# Side-chain changes in a minibinder against a Giardia AMP-dependent synthetase/ligase domain

The site posed a problem of mixed chemistry: a binder had to cover exposed leucine and methionine side chains along a helix while accommodating the histidine, arginines and backbone polar groups beside them. The target was an AMP-dependent synthetase/ligase domain-containing protein from Giardia intestinalis, possibly a single domain of it, and the binder had 91 residues. All structures and binding effects here are model predictions, and experiments might show otherwise.

Target sequence: MLEDTPITRLRIGMKEVLRLTRTRSTSLVAIFSTLPLHNLPLLLAMTALHKGVPYTILPPGDEFRKRAIKEFKIAGAPIAVAIVGAPINDTTIVSNASDSGVLLKEQGHIYTYVTNNNNTRKA

Starting binder: GLFIDFTKIDDDGRTSTLRVVTSLNDLRTALRVVFGDDDDDDDLPTRYRMRIEDLDDGSISDFTFVFDPGDGNITVVDGPPDPSIADFLFN

Co-folded model of the target and the binder:
């Protein structure tokens, strides 16, 4: 579970997270955003896709974000949290990174990290 | 706003897709930053498909391009006869 990841594996700060993504130095990048994606969340998601770095898009109120605020004692909410070290083995269902417009319209939705396999639909 | 279906296509045909809603200007800005890094990487050229649906009028632009990290060039290799959206995105 993301919420159980040791704090020593967590990195915050938009510049640092982007740097880690560009150098492929992360096990996962969690991006906290509503839809539509704009500005920094969009940039980070596209950078992760381009670099082949696993990422997930989570709601702004996600418990993982709340934990990061508490653990790092920051005044604002982080746009993203990078996880470094060993790969994340939690198998979030990889659908077409968000099933097409269906996921955007109906459920809001499952944002999981992207794999290099052909996309599969969520069961 | 725009609905974007942005797919990276690997050498072995594997695909990874980002599906987002954004604006044309935000998309252009993000593309310039993502592909505007120094291009001395030894990575091979990477193929992408971009499908853009304008949510206001329903128009669709669907094209394929290649990014070459050696020279930083982006080449549209398959797309609609009117290249205006791709031209705006990549200059």
């Amino acid at each position: 579970m993301l919420e159980d990841t040791p704090i020593t594996r967590l990195r915050i700060g938009m510049k640092e997270v982007l740097r880690l993504t560009r150098t492929r130095s992360t096990s996962l990048v969690a991006i906290f955003s509503t839809l539509p994606l704009h500005n920094l969340p969009l940039l980070l998601a596209m950078t992760a896709l381009h670099k082949g770095v696993p990422y997930t898009i989570l709601p702004p109120g996600d418990e993982f974000r709340k934990r990061a605020i508490k653990e790092f004692k920051i005044a604002g909410a982080p746009i993203a949290v990078a996880i470094v070290g060993a790969p994340i083995n939690d198998t979030t269902i990889v659908s077409n990174a968000s099933d097409s417009g269906v996921l955007l319209k109906e459920q809001g939705h499952i944002y999981t990290y992207v794999t290099n396999n052909n996309n599969t639909r969520k069961a | 706003g725009l609905f974007i279906d942005f797919t990276k296509i690997d050498d072995d045909g594997r695909t990874s897709t980002l599906r987002v809603v954004t604006s044309l200007n935000d998309l252009r800005t993000a593309l310039r930053v993502v592909f505007g890094d120094d291009d001395d990487d030894d990575d091979l050229p990477t193929r992408y498909r971009m499908r853009i649906e304008d949510l206001d009028d329903g128009s669709i632009s669907d094209f394929t391009f290649v990014f070459d990290p050696g020279d930083g060039n982006i080449t549209v290799v398959d797309g609609p006869p009117d290249p205006s959206i791709a031209d705006f995105l990549f200059n």

Each trial mutated the best binder so far, called the parent.

## Trial 1: D37->Q, D38->Y

Both mutations lay in a binder loop, where D37 formed a salt bridge with target R22 and D38 had no stable contact. The pair was predicted to strengthen binding and was carried forward. Q37 hydrogen-bonded to R22 and lay against it, while Y38 made no lasting contact. Glutamine may suit arginine by meeting both its polar tip and its aliphatic stem, although its effect was not isolated.

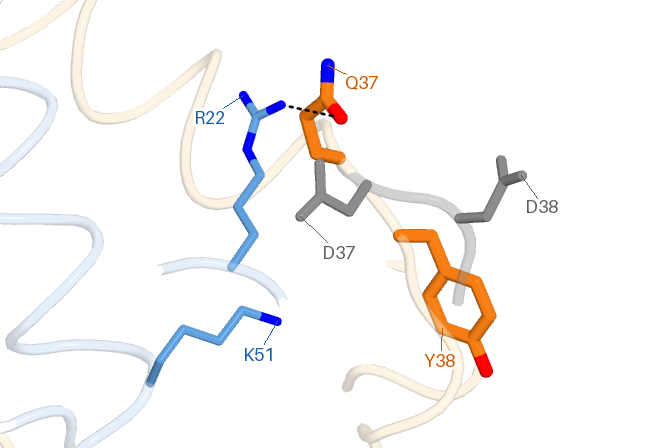
D37->Q and D38->Y near target R22 and K51, with old side chains in gray, new ones in orange and target residues in blue. These views use one predicted model apiece and draw its polar contacts as dashes; the text counts only contacts that most of the models share.

## Trial 2: K8->Y, V21->I

K8, on the binder's first strand, rested against target L49 and H50 and hydrogen-bonded to the H50 backbone. V21, on the second, touched target P36 and L104 and shared a backbone hydrogen bond with L37. Predicted binding was weaker, so the parent stayed. I21 lost only L104, but Y8 lost H50 entirely, probably because a ring cannot reproduce lysine's flexible reach. New salt bridges from binder D42 to target R24 and K51 did not compensate.

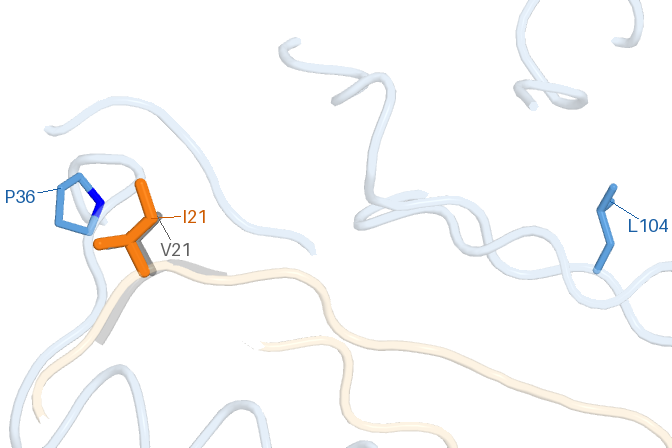
V21->I beside target P36 and L104.

## Trial 3: F3->S, R19->H

F3 on the first strand grazed target L104, and R19 on the second grazed S100, G101, Y111 and Y113. The variant was expected to be a much weaker binder and was dropped. S3 had no stable contact, and H19 brushed G101 and I110. Such faint contacts do not explain so large an effect.

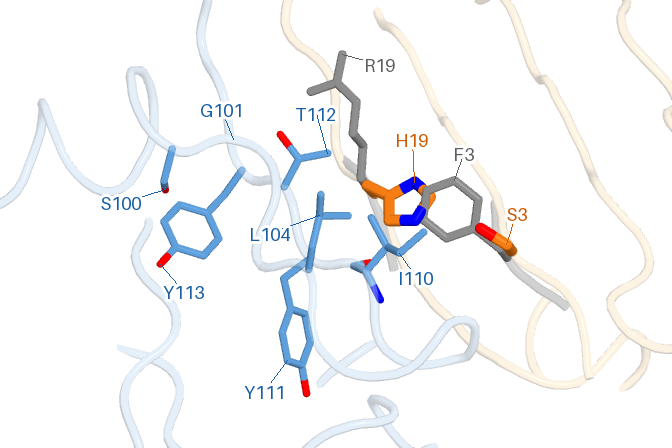
R19->H and F3->S with target S100, G101, L104, I110, Y111 and Y113.

## Trial 4: K8->E, R19->Q

These mutations replaced two positive strand residues: K8, which held target L49 and H50, and R19, at the interface margin. They were predicted to impair binding severely and were discarded. E8 still touched H50 but lost L49 and the hydrogen bond, while Q19 skimmed I110 and Y111. Glutamate cannot donate a hydrogen bond to a backbone carbonyl, which may explain part of the loss.

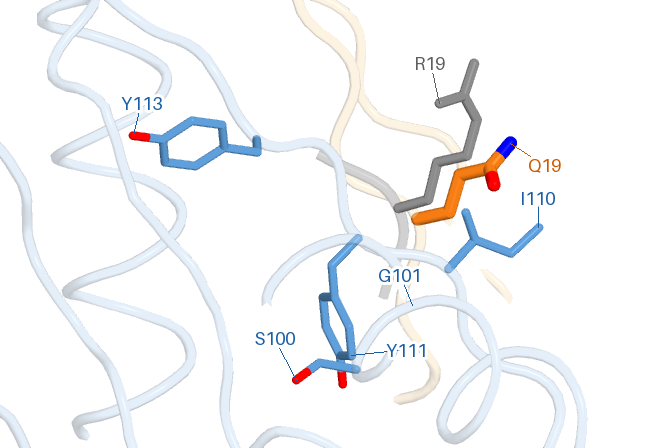
R19->Q near target S100, G101, I110, Y111 and Y113.

## Trial 5: D5->E, F6->A

On the first strand, D5 had no persistent contact and F6 lay against target M46 and L49. Predicted binding was essentially unchanged, and the parent was kept. The binder shifted, A6 only brushed L49, and E5 found no partner. An aromatic ring at position 6 therefore appeared dispensable.

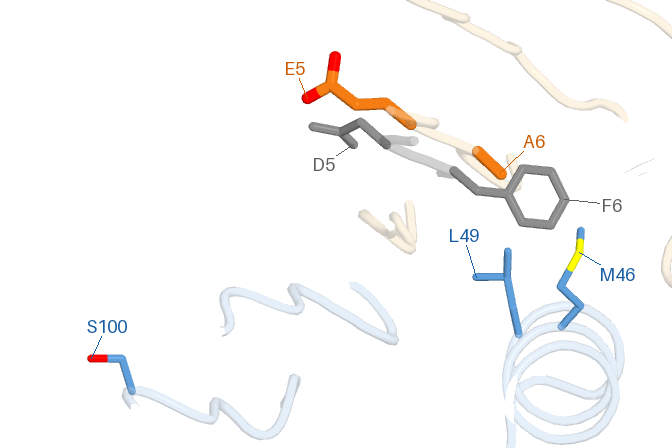
F6->A and D5->E with target M46, L49 and S100.

## Trial 6: F3->V, F6->V, F67->S

Three strand phenylalanines were replaced: F3 near target L104, F6 against M46 and L49, and F67 against H50. The set was predicted to destabilize the complex greatly and was rejected. In a shifted pose, V6 kept both partners, V3 had none and S67 hardly reached H50. Since alanine had been tolerated at position 6, losing F3 or F67 was the likelier cause, possibly through the binder's own fold.

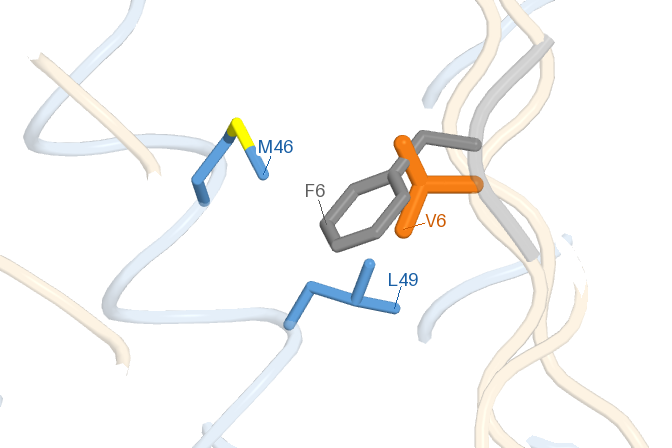
F6->V against target M46 and L49.

## Trial 7: A30->D, Q37->Y

A30, in the binder helix, contacted target L42 and M46, while loop residue Q37 hydrogen-bonded to R22. The mutations were predicted to weaken binding and were not kept. D30 lost L42, and Y37 touched R22 without the hydrogen bond. The binder moved, breaking the backbone bond from its V21 to target L37. Placing a carboxylate against nonpolar side chains plausibly contributed.

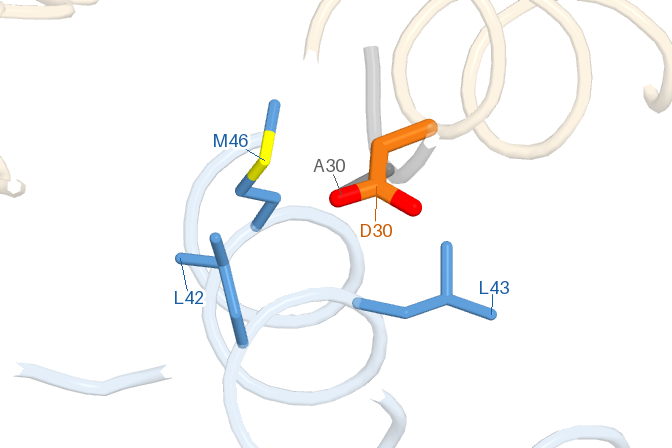
A30->D facing target L42, L43 and M46.

## Trial 8: F6->L, T29->F

Strand residue F6 covered target M46 and L49, whereas helix residue T29 had no steady partner. This variant was expected to be a stronger binder and became the parent. L6 preserved both contacts, and F29 reached target N39 and L43. Nearby, binder D26 gained N39 and A30 gained L43, although L27 lost M46. Wider coverage of the target helix was the likely benefit, but neither mutation was tested alone.

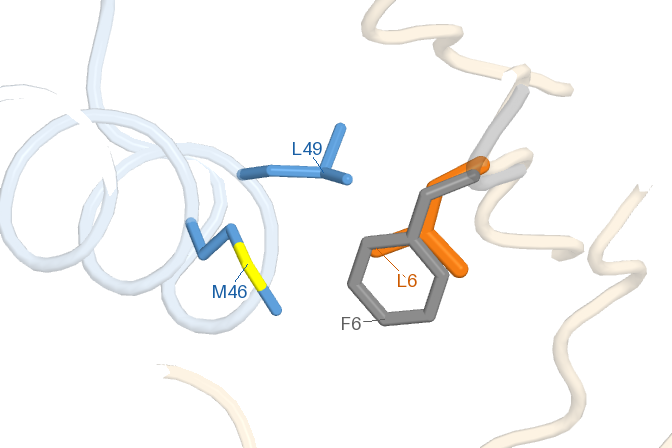
F6->L against target M46 and L49.

## Trial 9: K8->R, D43->G

Strand residue K8 engaged target L49 and H50, while loop residue D43 had no stable contact in this parent. Predicted binding was far weaker, and the variant was dropped. It could not be placed reliably on the target, leaving its contacts unknown. Keeping the positive charge at position 8 was not enough, though glycine may also have loosened the loop.

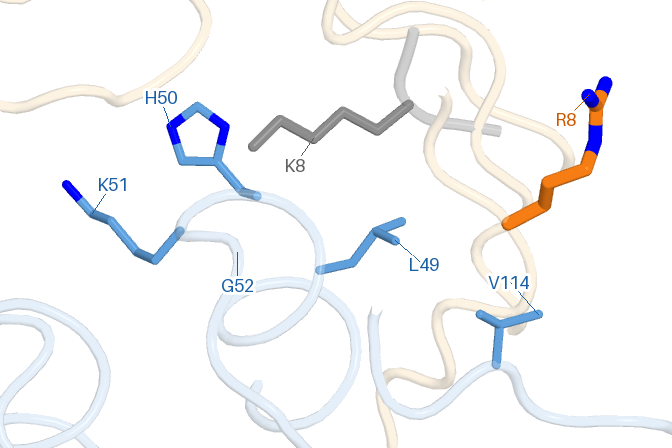
K8->R laid onto the parent's pose, near target L49, H50, K51 and G52.

## Trial 10: L6->F, F29->T, Q37->D

Three positions reverted to their starting residues: L6 against target M46 and L49, F29 against N39 and L43, and Q37 against R22. The reversions were predicted to impair binding, so the parent stayed. F6 made the same contacts as leucine, but T29 and D37 had no lasting partners. This pointed to positions 29 and 37 without separating them.

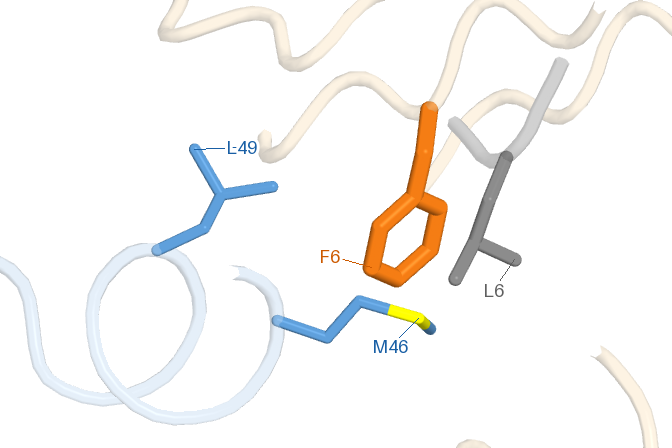
L6->F against target M46 and L49.

## Trial 11: V21->P, Y38->D

Strand residue V21 touched target P36 and bonded to the L37 backbone, while loop residue Y38 had no stable contact. Predicted binding stayed about level, and neither mutation was adopted. In a shifted pose, P21 added target L35 and kept the backbone bond, presumably through its carbonyl, since proline lacks an amide hydrogen. Lost contacts with target K105 may have offset that gain.

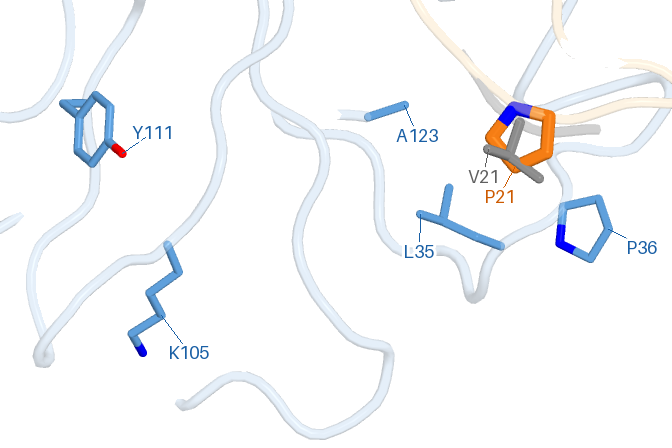
V21->P with target L35, P36, K105 and Y111.

## Trial 12: V21->P, V33->E, S61->N

V21, beside target P36 and L37, was again replaced, along with helix residue V33, which touched L43, and strand residue S61, which had no steady partner. The combination was predicted to stabilize the complex and became the parent.

P21 again added L35, E33 stayed against L43, and N61 remained uninvolved. Binder F29 gained target L40 and D26 hydrogen-bonded to the N39 backbone, although Q37 lost its hydrogen bond to R22. Glutamate may suit this edge because its stem can cover leucine while its charge stays solvated. Proline had brought no net gain in trial 11, so it could not be credited alone.

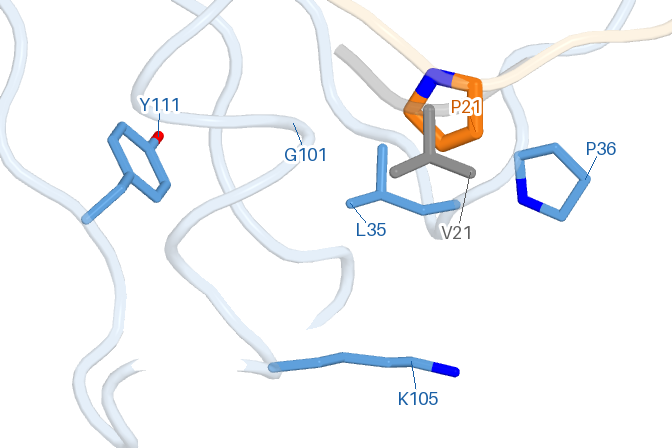
V21->P with target L35, P36, G101, K105 and Y111.

## Trial 13: F29->Y, E33->Y

In the binder helix, F29 spanned target N39, L40 and L43, and E33 touched L43. Predicted binding was weaker with the two tyrosines, which were discarded. Both contacted only L43, and the binder shifted, separating its D26 from N39 and its Q37 from R22. Two bulky rings one turn apart may have crowded each other.

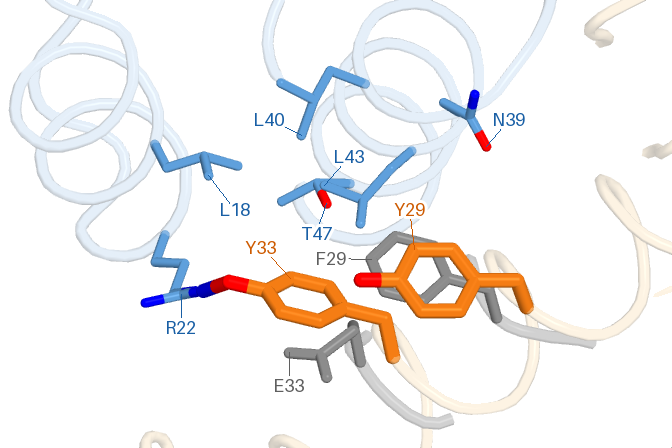
F29->Y and E33->Y with target R22, N39, L40, L43 and T47.

## Trial 14: L18->N, V20->R, F29->L

On the second strand, L18 contacted target A45, M46 and Y55, and V20 contacted L37. Helix residue F29 covered N39, L40 and L43. The variant was expected to be a far weaker binder and was rejected. No dependable binding arrangement emerged. An amide and a charge facing a nonpolar patch would be costly to strip of water, making the strand mutations the likelier cause.

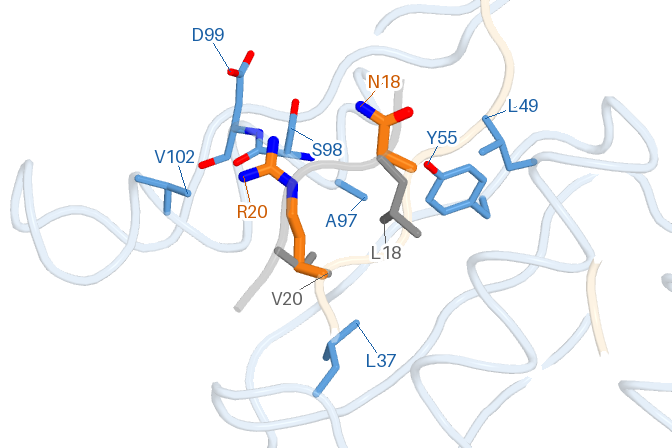
L18->N and V20->R laid onto the parent's pose, near target L37, L49, Y55 and A97.

## Trial 15: K8->N, P21->S, E33->A

Three side chains changed: K8 at target L49 and H50, P21 at L35 and P36, and E33 at L43. The mutations were predicted to weaken binding sharply and were dropped. The binder shifted, N8 lost H50 and S21 lost L35, while A33 still touched L43. Asparagine was probably too short to reach the H50 backbone.

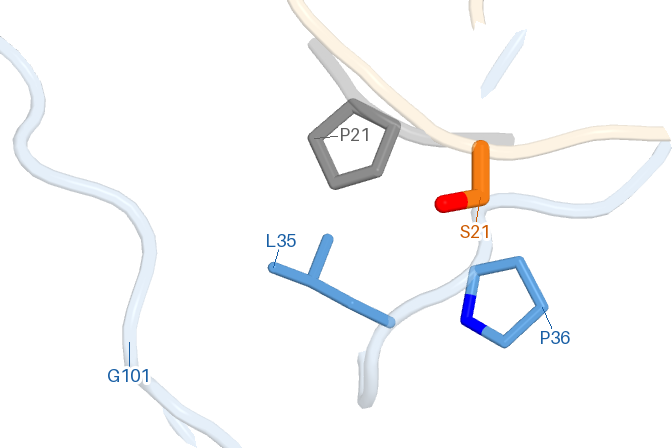
P21->S near target L35, P36 and G101.

## Trial 16: T17->L, A30->V

Strand residue T17 lightly touched target L49 and Y55, and helix residue A30 sat against L42, L43 and M46. The pair was predicted to destabilize the complex and was not kept. L17 made a backbone hydrogen bond to Y55 and V30 added N39, but binder F29 lost L40 and L43, and D26 lost its bond to N39. Like aspartate earlier, valine may have been too large for this close helix contact.

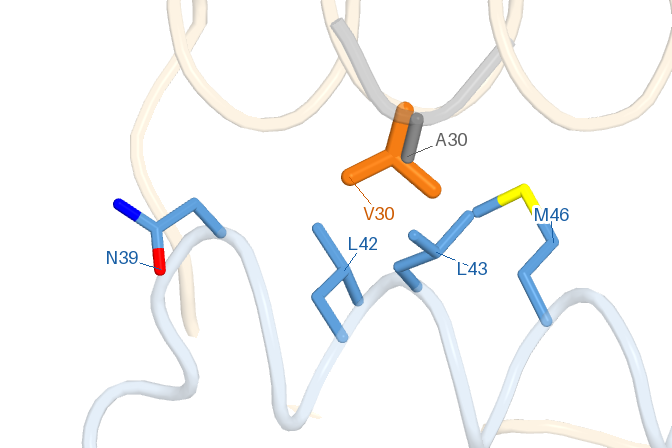
A30->V among target N39, L42, L43 and M46.

## Trial 17: K8->E, R19->A, Y48->F

K8 hydrogen-bonded to the target H50 backbone, and Y48, on the third strand, also bonded to H50. R19 skimmed target A97, S98, D99 and G101. Predicted binding was much weaker, and the parent was retained. The variant's placement was too uncertain to assign contacts. Removing both hydrogen-bonding groups at H50 was a plausible cause, although R19 could also have mattered.

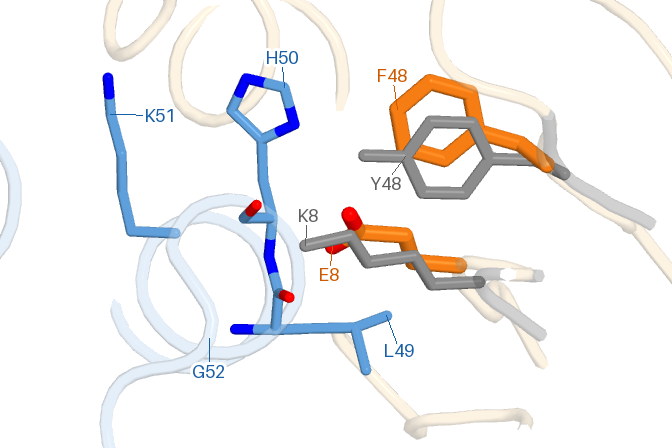
K8->E and Y48->F laid onto the parent's pose, near target L49, H50, K51 and G52.

## Trial 18: L27->F, Q37->K, Y48->F

Helix residue L27 grazed target L42 and M46, Q37 lay against R22, and Y48 hydrogen-bonded to H50. The set was predicted to impair binding greatly and was discarded. F27 contacted M46, K37 brought a positive charge close to R22, and F48 touched H50 without bonding. The binder shifted, and its D26 left N39. Charge repulsion and the missing hydroxyl may both have contributed.

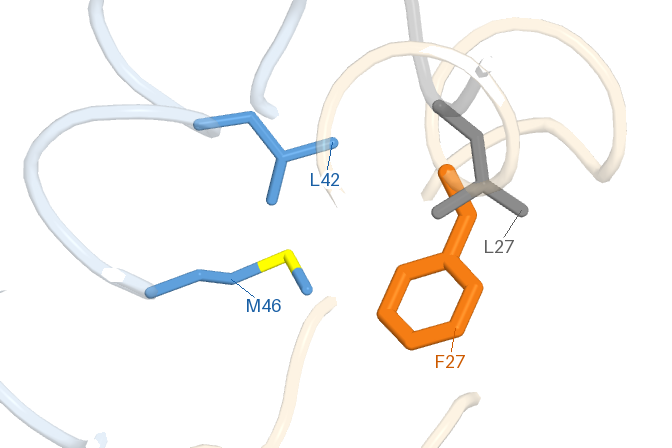
L27->F facing target L42 and M46.

## Trial 19: P21->F, F29->Q, V34->H

Strand residue P21 lay against target L35 and P36. In the helix, F29 covered N39, L40 and L43, and V34 contacted M46 and H50. The variant was expected to be a much weaker binder and was rejected. It had no reliable bound position. Added bulk at position 21 and polar groups at 29 and 34 probably fitted this nonpolar surface poorly.

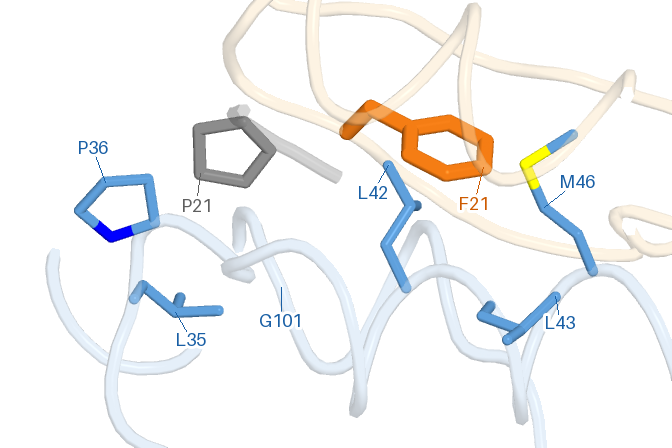
P21->F laid onto the parent's pose, near target L35, P36, L42, L43 and M46.

## The best design and what the predictions favor

The design from trial 12 was best overall, carrying F6->L, V21->P, T29->F, V33->E, D37->Q, D38->Y and S61->N. Its interface was modelled with confidence, and it was expected to be a much stronger binder than the starting design.

Final binder: GLFIDLTKIDDDGRTSTLRVPTSLNDLRFALREVFGQYDDDDDLPTRYRMRIEDLDDGSINDFTFVFDPGDGNITVVDGPPDPSIADFLFN

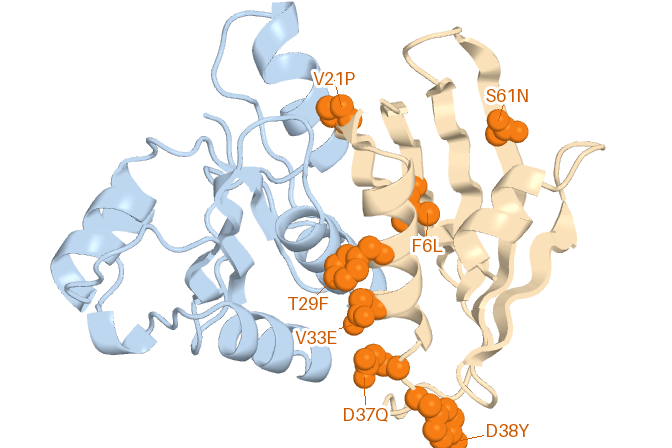
The final complex, with the target in pale blue, the binder in pale orange and side chains that differ from the start as orange spheres.

Because mutations came in groups, the preferences at single positions remain inferences. The predictions favored nonpolar coverage of the target helix around L42, L43, M46 and L49, using binder L6, L18, L31 and V34, a small alanine at 30 and phenylalanine at 29. Position 6 tolerated varied sizes, and position 33 accepted glutamate. Along the target loop from L35 to L37, they favored binder V20 and a compact proline or valine at 21 that kept the backbone hydrogen bond.

At target H50, the favored arrangement was hydrogen bonding from binder K8 and Y48, with F35 and F67 alongside. Binder D26 suited target N39, and Q37 suited R22. Every variant that replaced K8, Y48, F3 or R19 had weaker predicted binding, although the last two made few contacts. The predictions also argued against polar or charged residues at 18 and 20, anything larger than alanine at 30, and a positive charge facing target R22.